A tryptophan on a loop of the target, an Lrp/AsnC family transcriptional regulator, marks the site examined here. Around it, helices and strands offer a mix of aromatic, aliphatic and charged side chains. The binder is a nanobody of 123 residues.

Target sequence: MADEITEFEAKLLKWLVKSDFHIQPWSTKDAAKAFKVSEDEVYDAVAALTKKAPEQIQIFYKDGNVHIAADK

Starting nanobody: EVQLVESGGGLVQPGRSLTLSCAASGFDFKMSAMGWYRQAPGKQRELVAAIFIAMEKYADSVKGRFTISRDNAKNSIYLQMNSLRPEDTALYYCAKDTYYYPGKITPDTADYWGQGTQVTVSS

Predicted starting complex, target first:
Amino acid sequence: MADEITEFEAKLLKWLVKSDFHIQPWSTKDAAKAFKVSEDEVYDAVAALTKKAPEQIQIFYKDGNVHIAADK
Amino acid sequence: EVQLVESGGGLVQPGRSLTLSCAASGFDFKMSAMGWYRQAPGKQRELVAAIFIAMEKYADSVKGRFTISRDNAKNSIYLQMNSLRPEDTALYYCAKDTYYYPGKITPDTADYWGQGTQVTVSS
């Protein structure tokens, strides 16, 4: 069984595909502002995507920064 | 300043359990990659388990016996060690900024280390 990606999670994933956060440091604050949601909601959505869509999102940590790469 | 304080080590018999704790401060805990490493006498330090957001990784030698967890409200990570064996005897370190790449084995280094807590498994 696959849990369905929520509407917000899908929007976030689509936005990540077009973003360069694999190069630039990820900012939970900037994402929260862009979608007009809380930082906790962004954190929860990212965490959920690592479980629900592990083949489409890759999160890595380098030099104290979070980076996210997303595939279509 | 980054502080990592391990606790929960001790001398235990084979087959028993221990829980290690690491209290963290001085950084954005929720968005940091954290891990447990161990170093046995005469051996290189090795990764035991790592946690980053919701992602967990384990060394093959501990998979199924050890569980890493985090409590973001307490800025703490834990290592539940079940079915302990003599070969688990080591100095266990809490670490911050474990190096993590997609589809790759987690590197054996981190940027910040605790002092370590000794776990000894012996009859």
């Amino acid at each position: 069984m696959a849990d369905e990606i929520t509407e917000f999670e899908a929007k976030l994933l689509k936005w990540l595909v077009k973003s360069d956060f694999h190069i630039q440091p990820w900012s939970t604050k900037d994402a929260a502002k862009a979608f007009k949601v809380s930082e906790d909601e962004v954190y929860d959505a990212v965490a959920a995507l690592t479980k629900k869509a592990p083949e489409q999102i890759q999160i890595f940590y380098k030099d104290g920064n979070v980076h996210i790469a997303a595939d279509k | 300043e980054v502080q990592l304080v391990e606790s929960g080590g001790g001398l235990v018999q084979p087959g028993r359990s221990l829980t290690l704790s690491c209290a963290a401060s001085g950084f954005d805990f929720k968005m940091s990659a954290m891990g447990w490493y161990r170093q046995a006498p005469g051996k290189q330090r090795e990764l035991v388990a790592a946690i980053f957001i919701a992602m967990e990784k384990y060394a093959d030698s501990v998979k199924g016996r050890f569980t890493i967890s985090r409590d973001n409200a307490k800025n703490s990570i834990y290592l539940q060690m079940n079915s302990l064996r003599p070969e688990d005897t080591a100095l266990y370190y809490c670490a911050k900024d474990t190096y993590y790449y997609p589809g790759k084995i987690t590197p054996d280094t981190a940027d910040y280390w605790g002092q370590g807590t000794q776990v000894t498994v012996s009859s």

All structures and outcomes are computed, not measured: each effect comes from comparing how predicted interfaces are rated. Numbering runs sequentially along each chain and follows no antibody scheme. Each trial alters the baseline, meaning the best design so far. At the outset this is the starting nanobody, which has no reliable predicted placement on the target.

Trial 1 combines K30H in CDR1, M55Q in CDR2, and K96A and P102H in CDR3, and predicted affinity falls. The set removes two positive charges and a proline from the binder's loops. Neither design docks convincingly, so contacts cannot show which change is responsible.

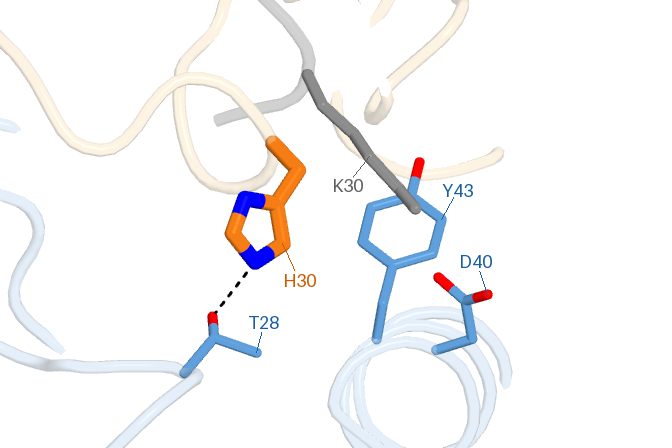
The K30H substitution beside target T28, D40 and Y43, with the old side chain gray, the new one orange and target residues blue, as in all close-ups. The close-ups each come from a single predicted structure, whose polar contacts are dashed; a bond that most other predictions lack is treated as absent in the text.

Trial 2 makes P102A alone, which lowers predicted affinity. Proline restricts the backbone, so alanine may leave CDR3 more flexible, but with the placement uncertain before and after, this is only a guess.

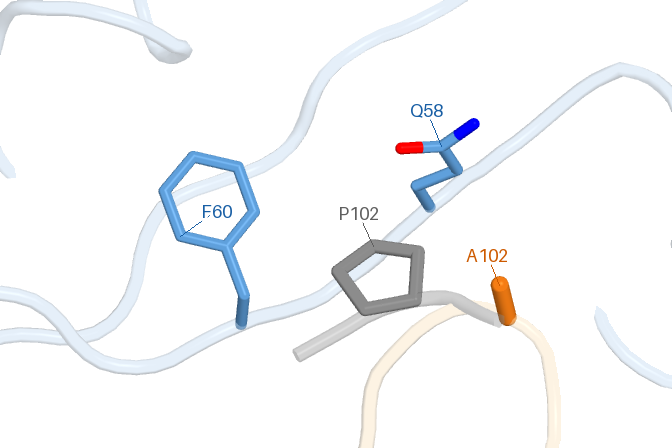
The P102A substitution, with target Q58 and F60.

In trial 3, S32D in CDR1, predicted affinity drops. A small neutral side chain becomes a carboxylate, which is more costly to take out of water. There are no dependable contacts against which to check that explanation.

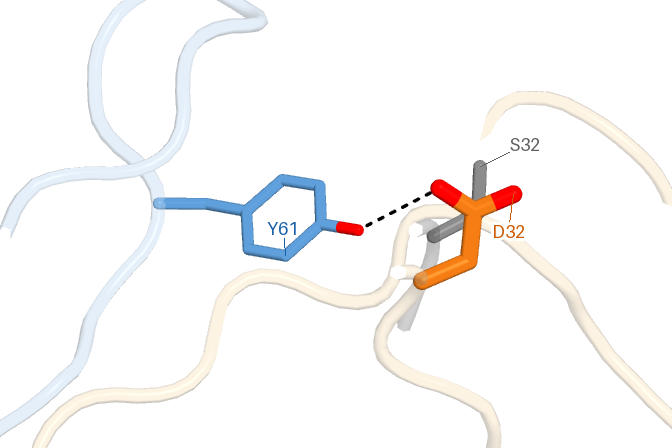
The S32D substitution next to target Y61.

Trial 4 introduces I53V in CDR2, and predicted affinity falls. Valine keeps the branching of isoleucine but is one carbon smaller. The lost hydrophobic surface may matter, although the binding geometry remains unresolved.

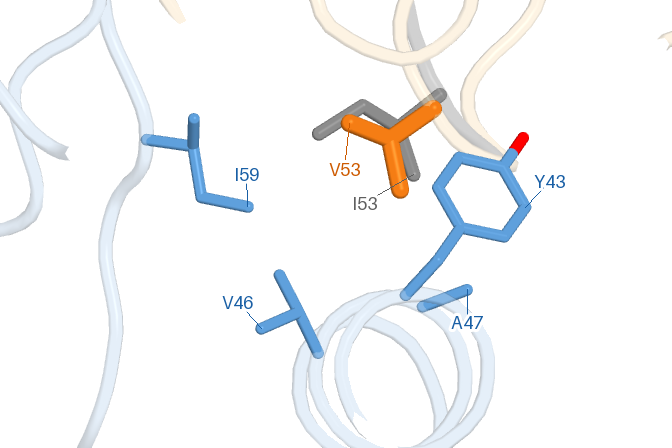
The I53V substitution among target Y43, V46, A47 and I59.

Trial 5 brings together K30R, M31F, Y99E and Y101G, leaving predicted affinity about level. CDR1 gains an aromatic ring while CDR3 loses two, and the binder still has no settled position. The substitutions could each be neutral or could cancel one another, and none is kept.

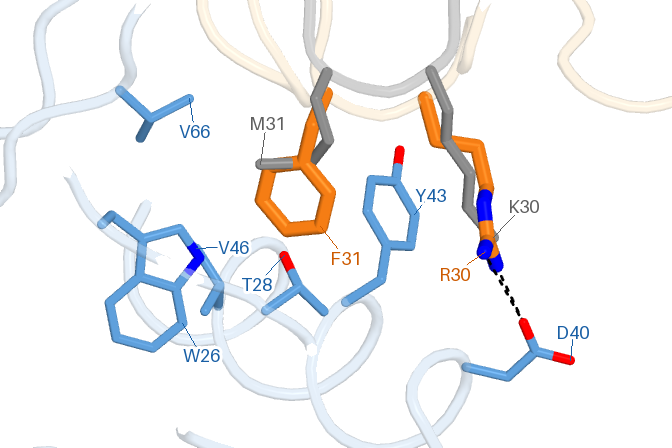
The M31F and K30R substitutions, with target W26, T28, D40, Y43, V46 and V66.

With I53G in trial 6, predicted affinity declines. No trustworthy contacts are available, but valine and glycine both do worse than isoleucine, which suggests that hydrophobic bulk is useful here. The starting nanobody remains the baseline.

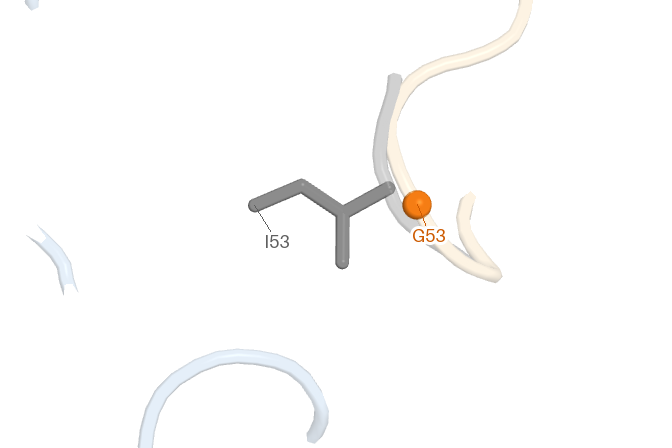
The I53G substitution, with the old binder laid onto the new pose.

Trial 7 makes M31W in CDR1, and predicted affinity rises. Where the methionine design had no defined placement, the binder now docks with W31 against target W26, T28, Y43, V46 and V66, and hydrogen-bonded to T28. The broad, rigid indole plausibly suits this largely hydrophobic patch, since it can bridge loop, helix and strand residues while offering an NH to a polar neighbour. M31W is carried forward into the baseline.

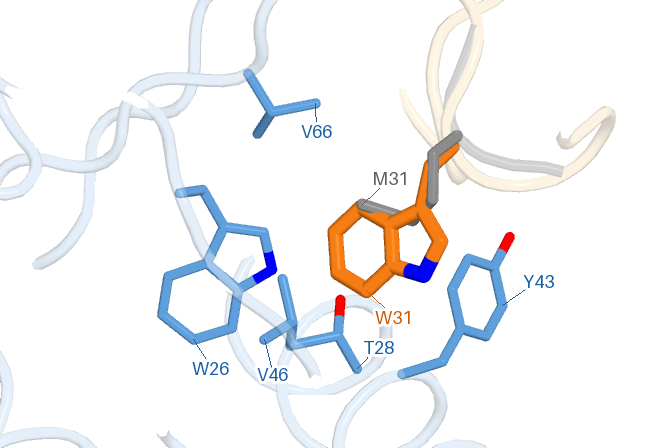
The M31W substitution amid target W26, T28, Y43, V46 and V66.

Trial 8 tests I53D, and predicted affinity falls sharply. In the baseline, binder I53 rests against target Y43, A47 and I59, whereas the aspartate variant cannot be placed reliably. Burying a charge on that nonpolar surface is probably costly, and the earlier losses with valine and glycine also fit a need for hydrophobic coverage.

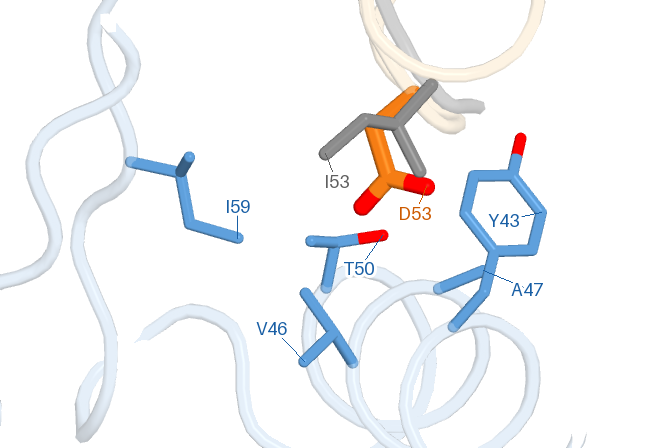
The I53D variant laid onto the earlier design's pose, with target Y43, V46, A47, T50 and I59.

A54P, in trial 9, lowers predicted affinity. Binder A54 only grazes target T50 and K51, while proline sits against A47 and K51, and the backbone of binder K30 gains a hydrogen bond to target Y43. However, binder M55 loses its contact with target I59, and binder Y99 its contact with target K62. Proline may improve the local fit at the expense of how the other residues sit, and alanine stays.

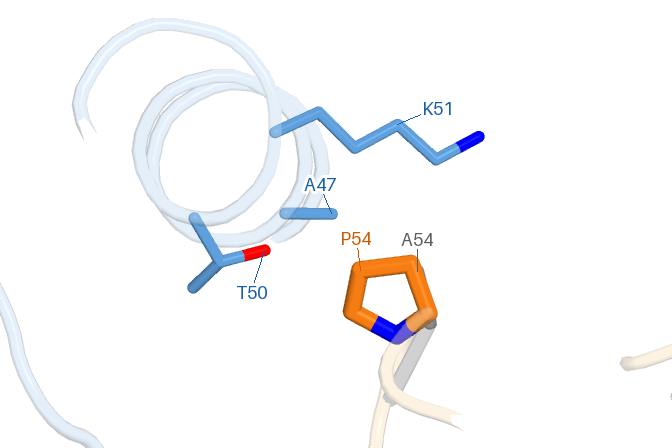
The A54P substitution beside target A47, T50 and K51.

Trial 10 makes W31V, and predicted affinity drops steeply. The tryptophan's packing across the patch around target W26 and Y43, along with its hydrogen bond to target T28, gives way to an uncertain pose. Valine is hydrophobic but presumably far too short to cover the same surface.

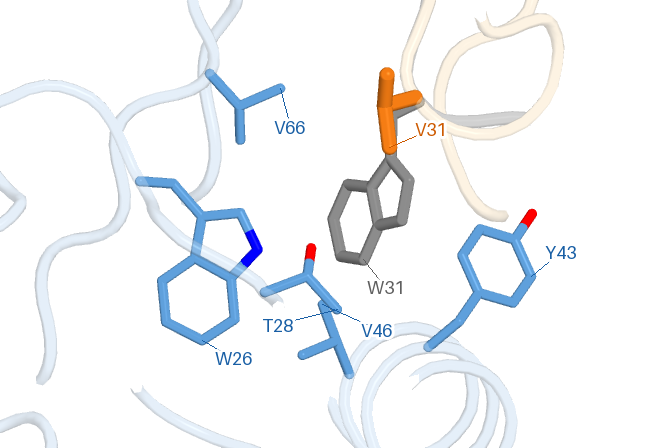
The W31V variant laid onto the earlier design's pose, with target W26, T28, Y43, V46 and V66.

In trial 11, T98L in CDR3, predicted affinity is essentially unchanged. Threonine and leucine both just brush target Y61, so the added hydrophobic surface seems to find little use. Binder M55 loses its contact with target I59 here too, which suggests that this loss alone does not explain trial 9. The baseline keeps T98.

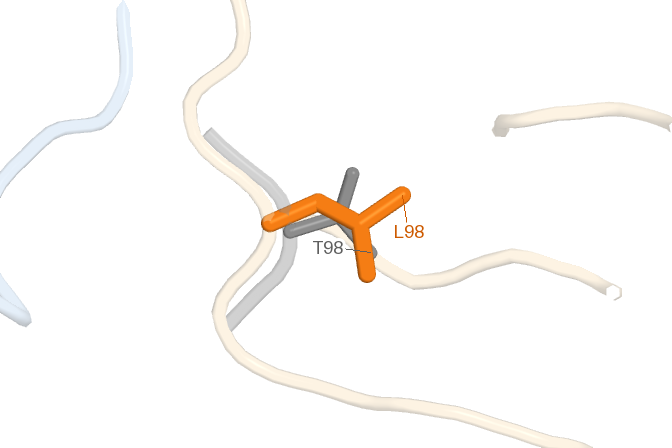
The T98L substitution in close-up.

Trial 12 combines W31R, S32E, D97S and Y101F, and predicted affinity falls a long way. In the baseline, binder W31 covers its hydrophobic patch, binder D97 packs and hydrogen-bonds with target Y61, binder S32 skims that same tyrosine, and binder Y101 leans on target F60. The variant has no credible docking. A charged arginine in place of the indole is a likely cause, but its share cannot be separated from the other three.

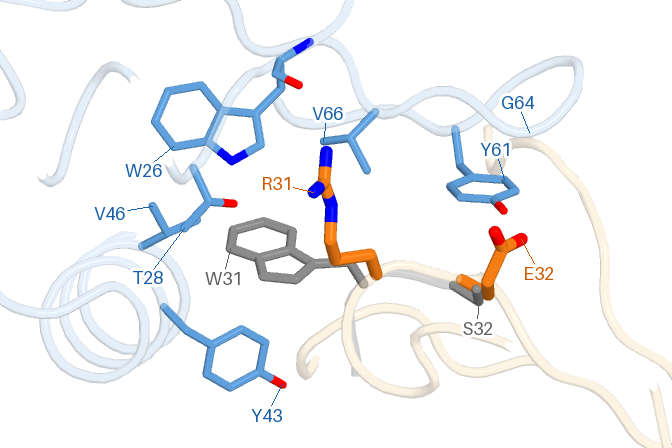
W31R and S32E laid onto the earlier design's pose, with target residues including W26, Y43 and Y61.

Trial 13 applies W31M, F52Y, T98Y and Y100L, with a large fall in predicted affinity. Beforehand, binder F52 lies against target I59, F60, Y61 and V66, binder Y100 pairs its backbone with that of target Y61, and binder T98 is marginal. Afterwards the placement is unreliable. Restoring methionine undoes the substitution of trial 7, and a hydroxyl at position 52 may be awkward to bury, though this trial isolates neither.

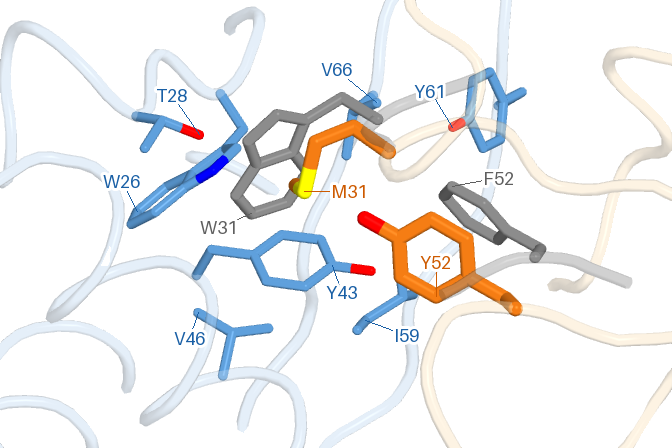
The W31M and F52Y substitutions, with target W26, T28, Y43, V46, I59, Y61 and V66.

Trial 14 makes W31Y alone, and predicted affinity falls sharply. The contacts of binder W31 with target W26, T28, Y43, V46 and V66 are replaced by no dependable arrangement. An aromatic ring is apparently insufficient. Tyrosine has a smaller face and a polar tip, and together with the methionine and valine results this points to the size and shape of the indole.

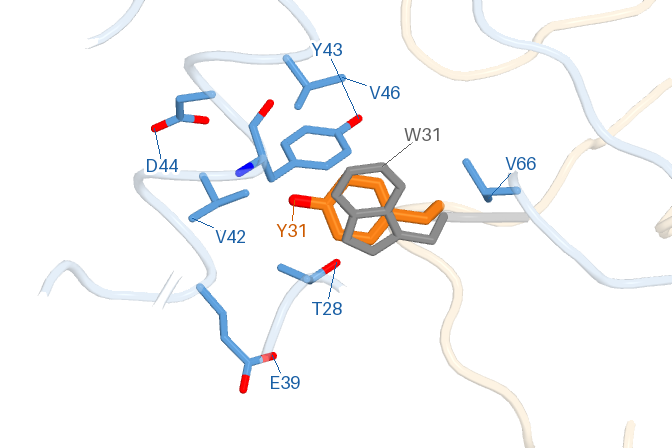
The W31Y variant laid onto the earlier design's pose, with target residues including T28, Y43, V46 and V66.

Trial 15 makes A33P in CDR1, and predicted affinity rises sharply. Both alanine and proline contact target Y61, so the visible differences lie elsewhere. Binder A54 now packs against target K51, binder T98 forms a backbone-to-backbone hydrogen bond with target D63, and binder Y99 settles against that aspartate. Binder D97 gives up its packing and hydrogen bond with target Y61. One reading is that proline stiffens the backbone near binder W31 and adjusts how all three loops meet the target. A33P joins M31W in the baseline.

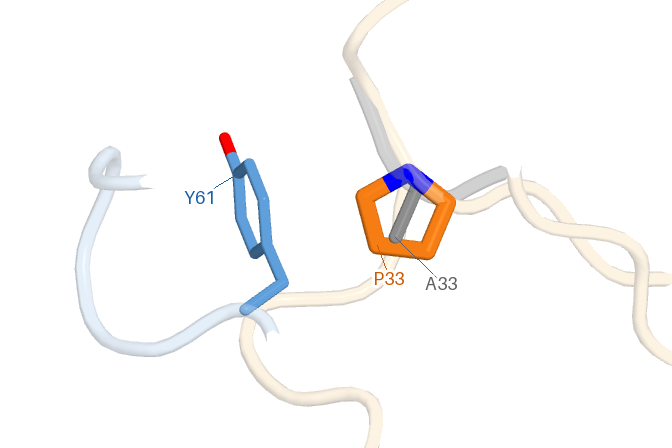
The A33P substitution next to target Y61.

In trial 16, F52V, I53R, M55V and Y99F together send predicted affinity far down. The baseline's CDR2 forms a hydrophobic surface, with F52 on the target's strands, I53 on target Y43, A47 and I59, and M55 on target T50 and I59. Binder Y99 contacts target K62 and D63 and hydrogen-bonds to the latter. The variant has no clear placement, plausibly because two CDR2 side chains shrink and a third becomes charged, but the individual costs are unknown.

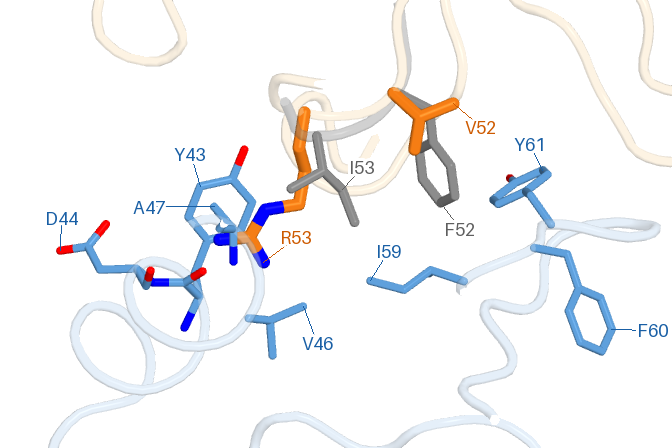
F52V and I53R laid onto the earlier design's pose, with target residues including Y43, A47, I59, F60 and Y61.

Trial 17 introduces S32Y, F52W, I53Y and P102S, and predicted affinity drops heavily. The changes affect the packing of binder F52 and I53, the light touch of binder S32 on target Y61, and the contact of binder P102 with target F60. No convincing pose remains. Three larger side chains may overcrowd the interface while serine loosens CDR3, although no single substitution can be blamed.

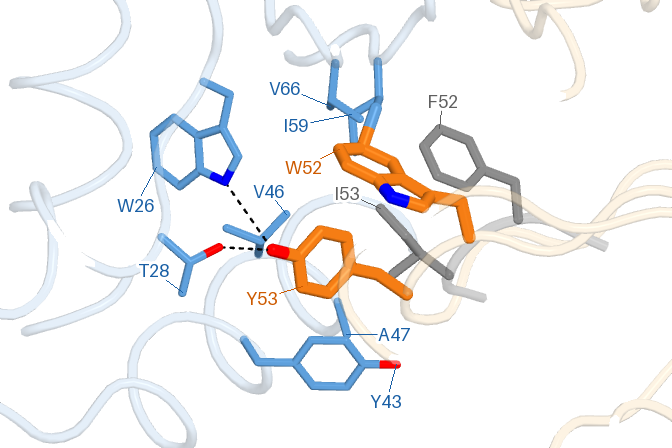
The I53Y and F52W substitutions, with target W26, T28, Y43, V46, A47, I59 and V66.

Trial 18 combines K30R, D97F, Y99V and A110V, and predicted affinity rises. Binder R30 keeps the lysine's salt bridge to target D40 and its packing against target Y43. Binder F97, like the aspartate it replaces, only skims target Y61, and binder position 110 makes no lasting contact as either residue. Binder V99 trades the tyrosine's contacts with target K62 and D63 for a glancing one with Y61, and the backbone bond from binder T98 to target D63 disappears. These contacts do not explain the gain, and all four substitutions are carried forward as a group.

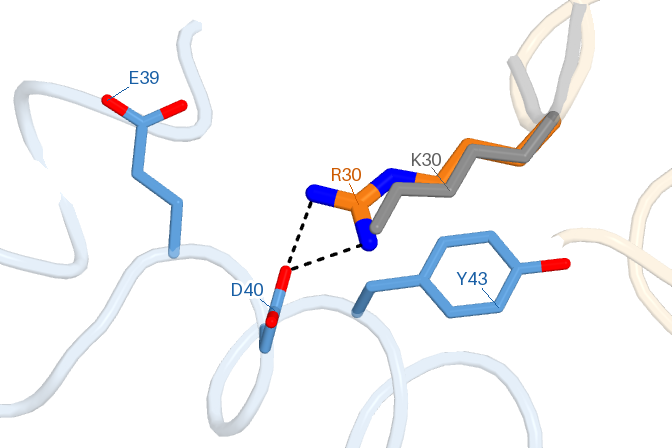
The K30R substitution beside target E39, D40 and Y43.

The design from trial 18 is the best overall. It carries K30R, M31W, A33P, D97F, Y99V and A110V, its interface is modelled with confidence, and its predicted affinity is far above that of the starting nanobody.

Final nanobody: EVQLVESGGGLVQPGRSLTLSCAASGFDFRWSPMGWYRQAPGKQRELVAAIFIAMEKYADSVKGRFTISRDNAKNSIYLQMNSLRPEDTALYYCAKFTVYYPGKITPDTVDYWGQGTQVTVSS

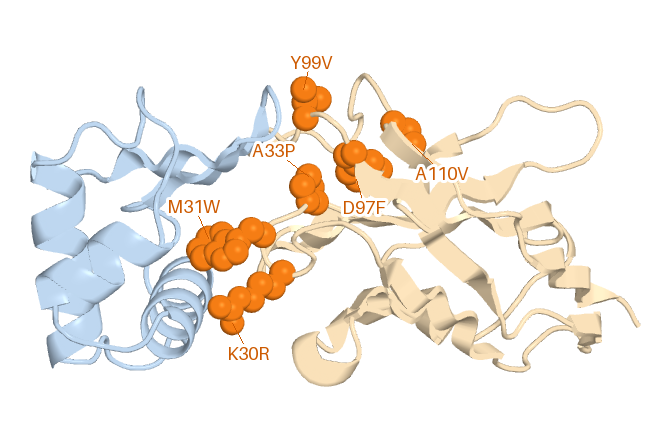
The whole final complex, with the target pale blue, the binder pale orange and the side chains that differ from the start as orange spheres.

The predictions favor a binder that covers this target's hydrophobic surface with closely fitted side chains from CDR1 and CDR2. The clearest preferences, each supported by a single substitution, are tryptophan at binder position 31, against target W26, T28, Y43, V46 and V66, and proline at 33, against target Y61. Position 53 does best with isoleucine, lying on target Y43, A47 and I59. Phenylalanine at 52 spans target I59, F60, Y61 and V66, though its alternatives appear only in combinations.

Around this core, the favored design places a positive side chain at 30 opposite target D40, binder A54 and M55 against target K51 and T50, and its framework N72 in a hydrogen bond with target Y43. In CDR3, Y100 pairs backbones with target Y61, Y101 meets target F60, and P102 meets target Q58. Binder positions 97 to 99 appear more tolerant of change.

The predictions argue against smaller side chains at binder position 31, even tyrosine, against shrinking or charging 53, and against enlarging several core residues at once. Aspartate at 32 and alanine at 102 are also disfavored, at least in the starting design. Proline has to be judged site by site: it is favored at 33, worth keeping at 102 and best avoided at 54.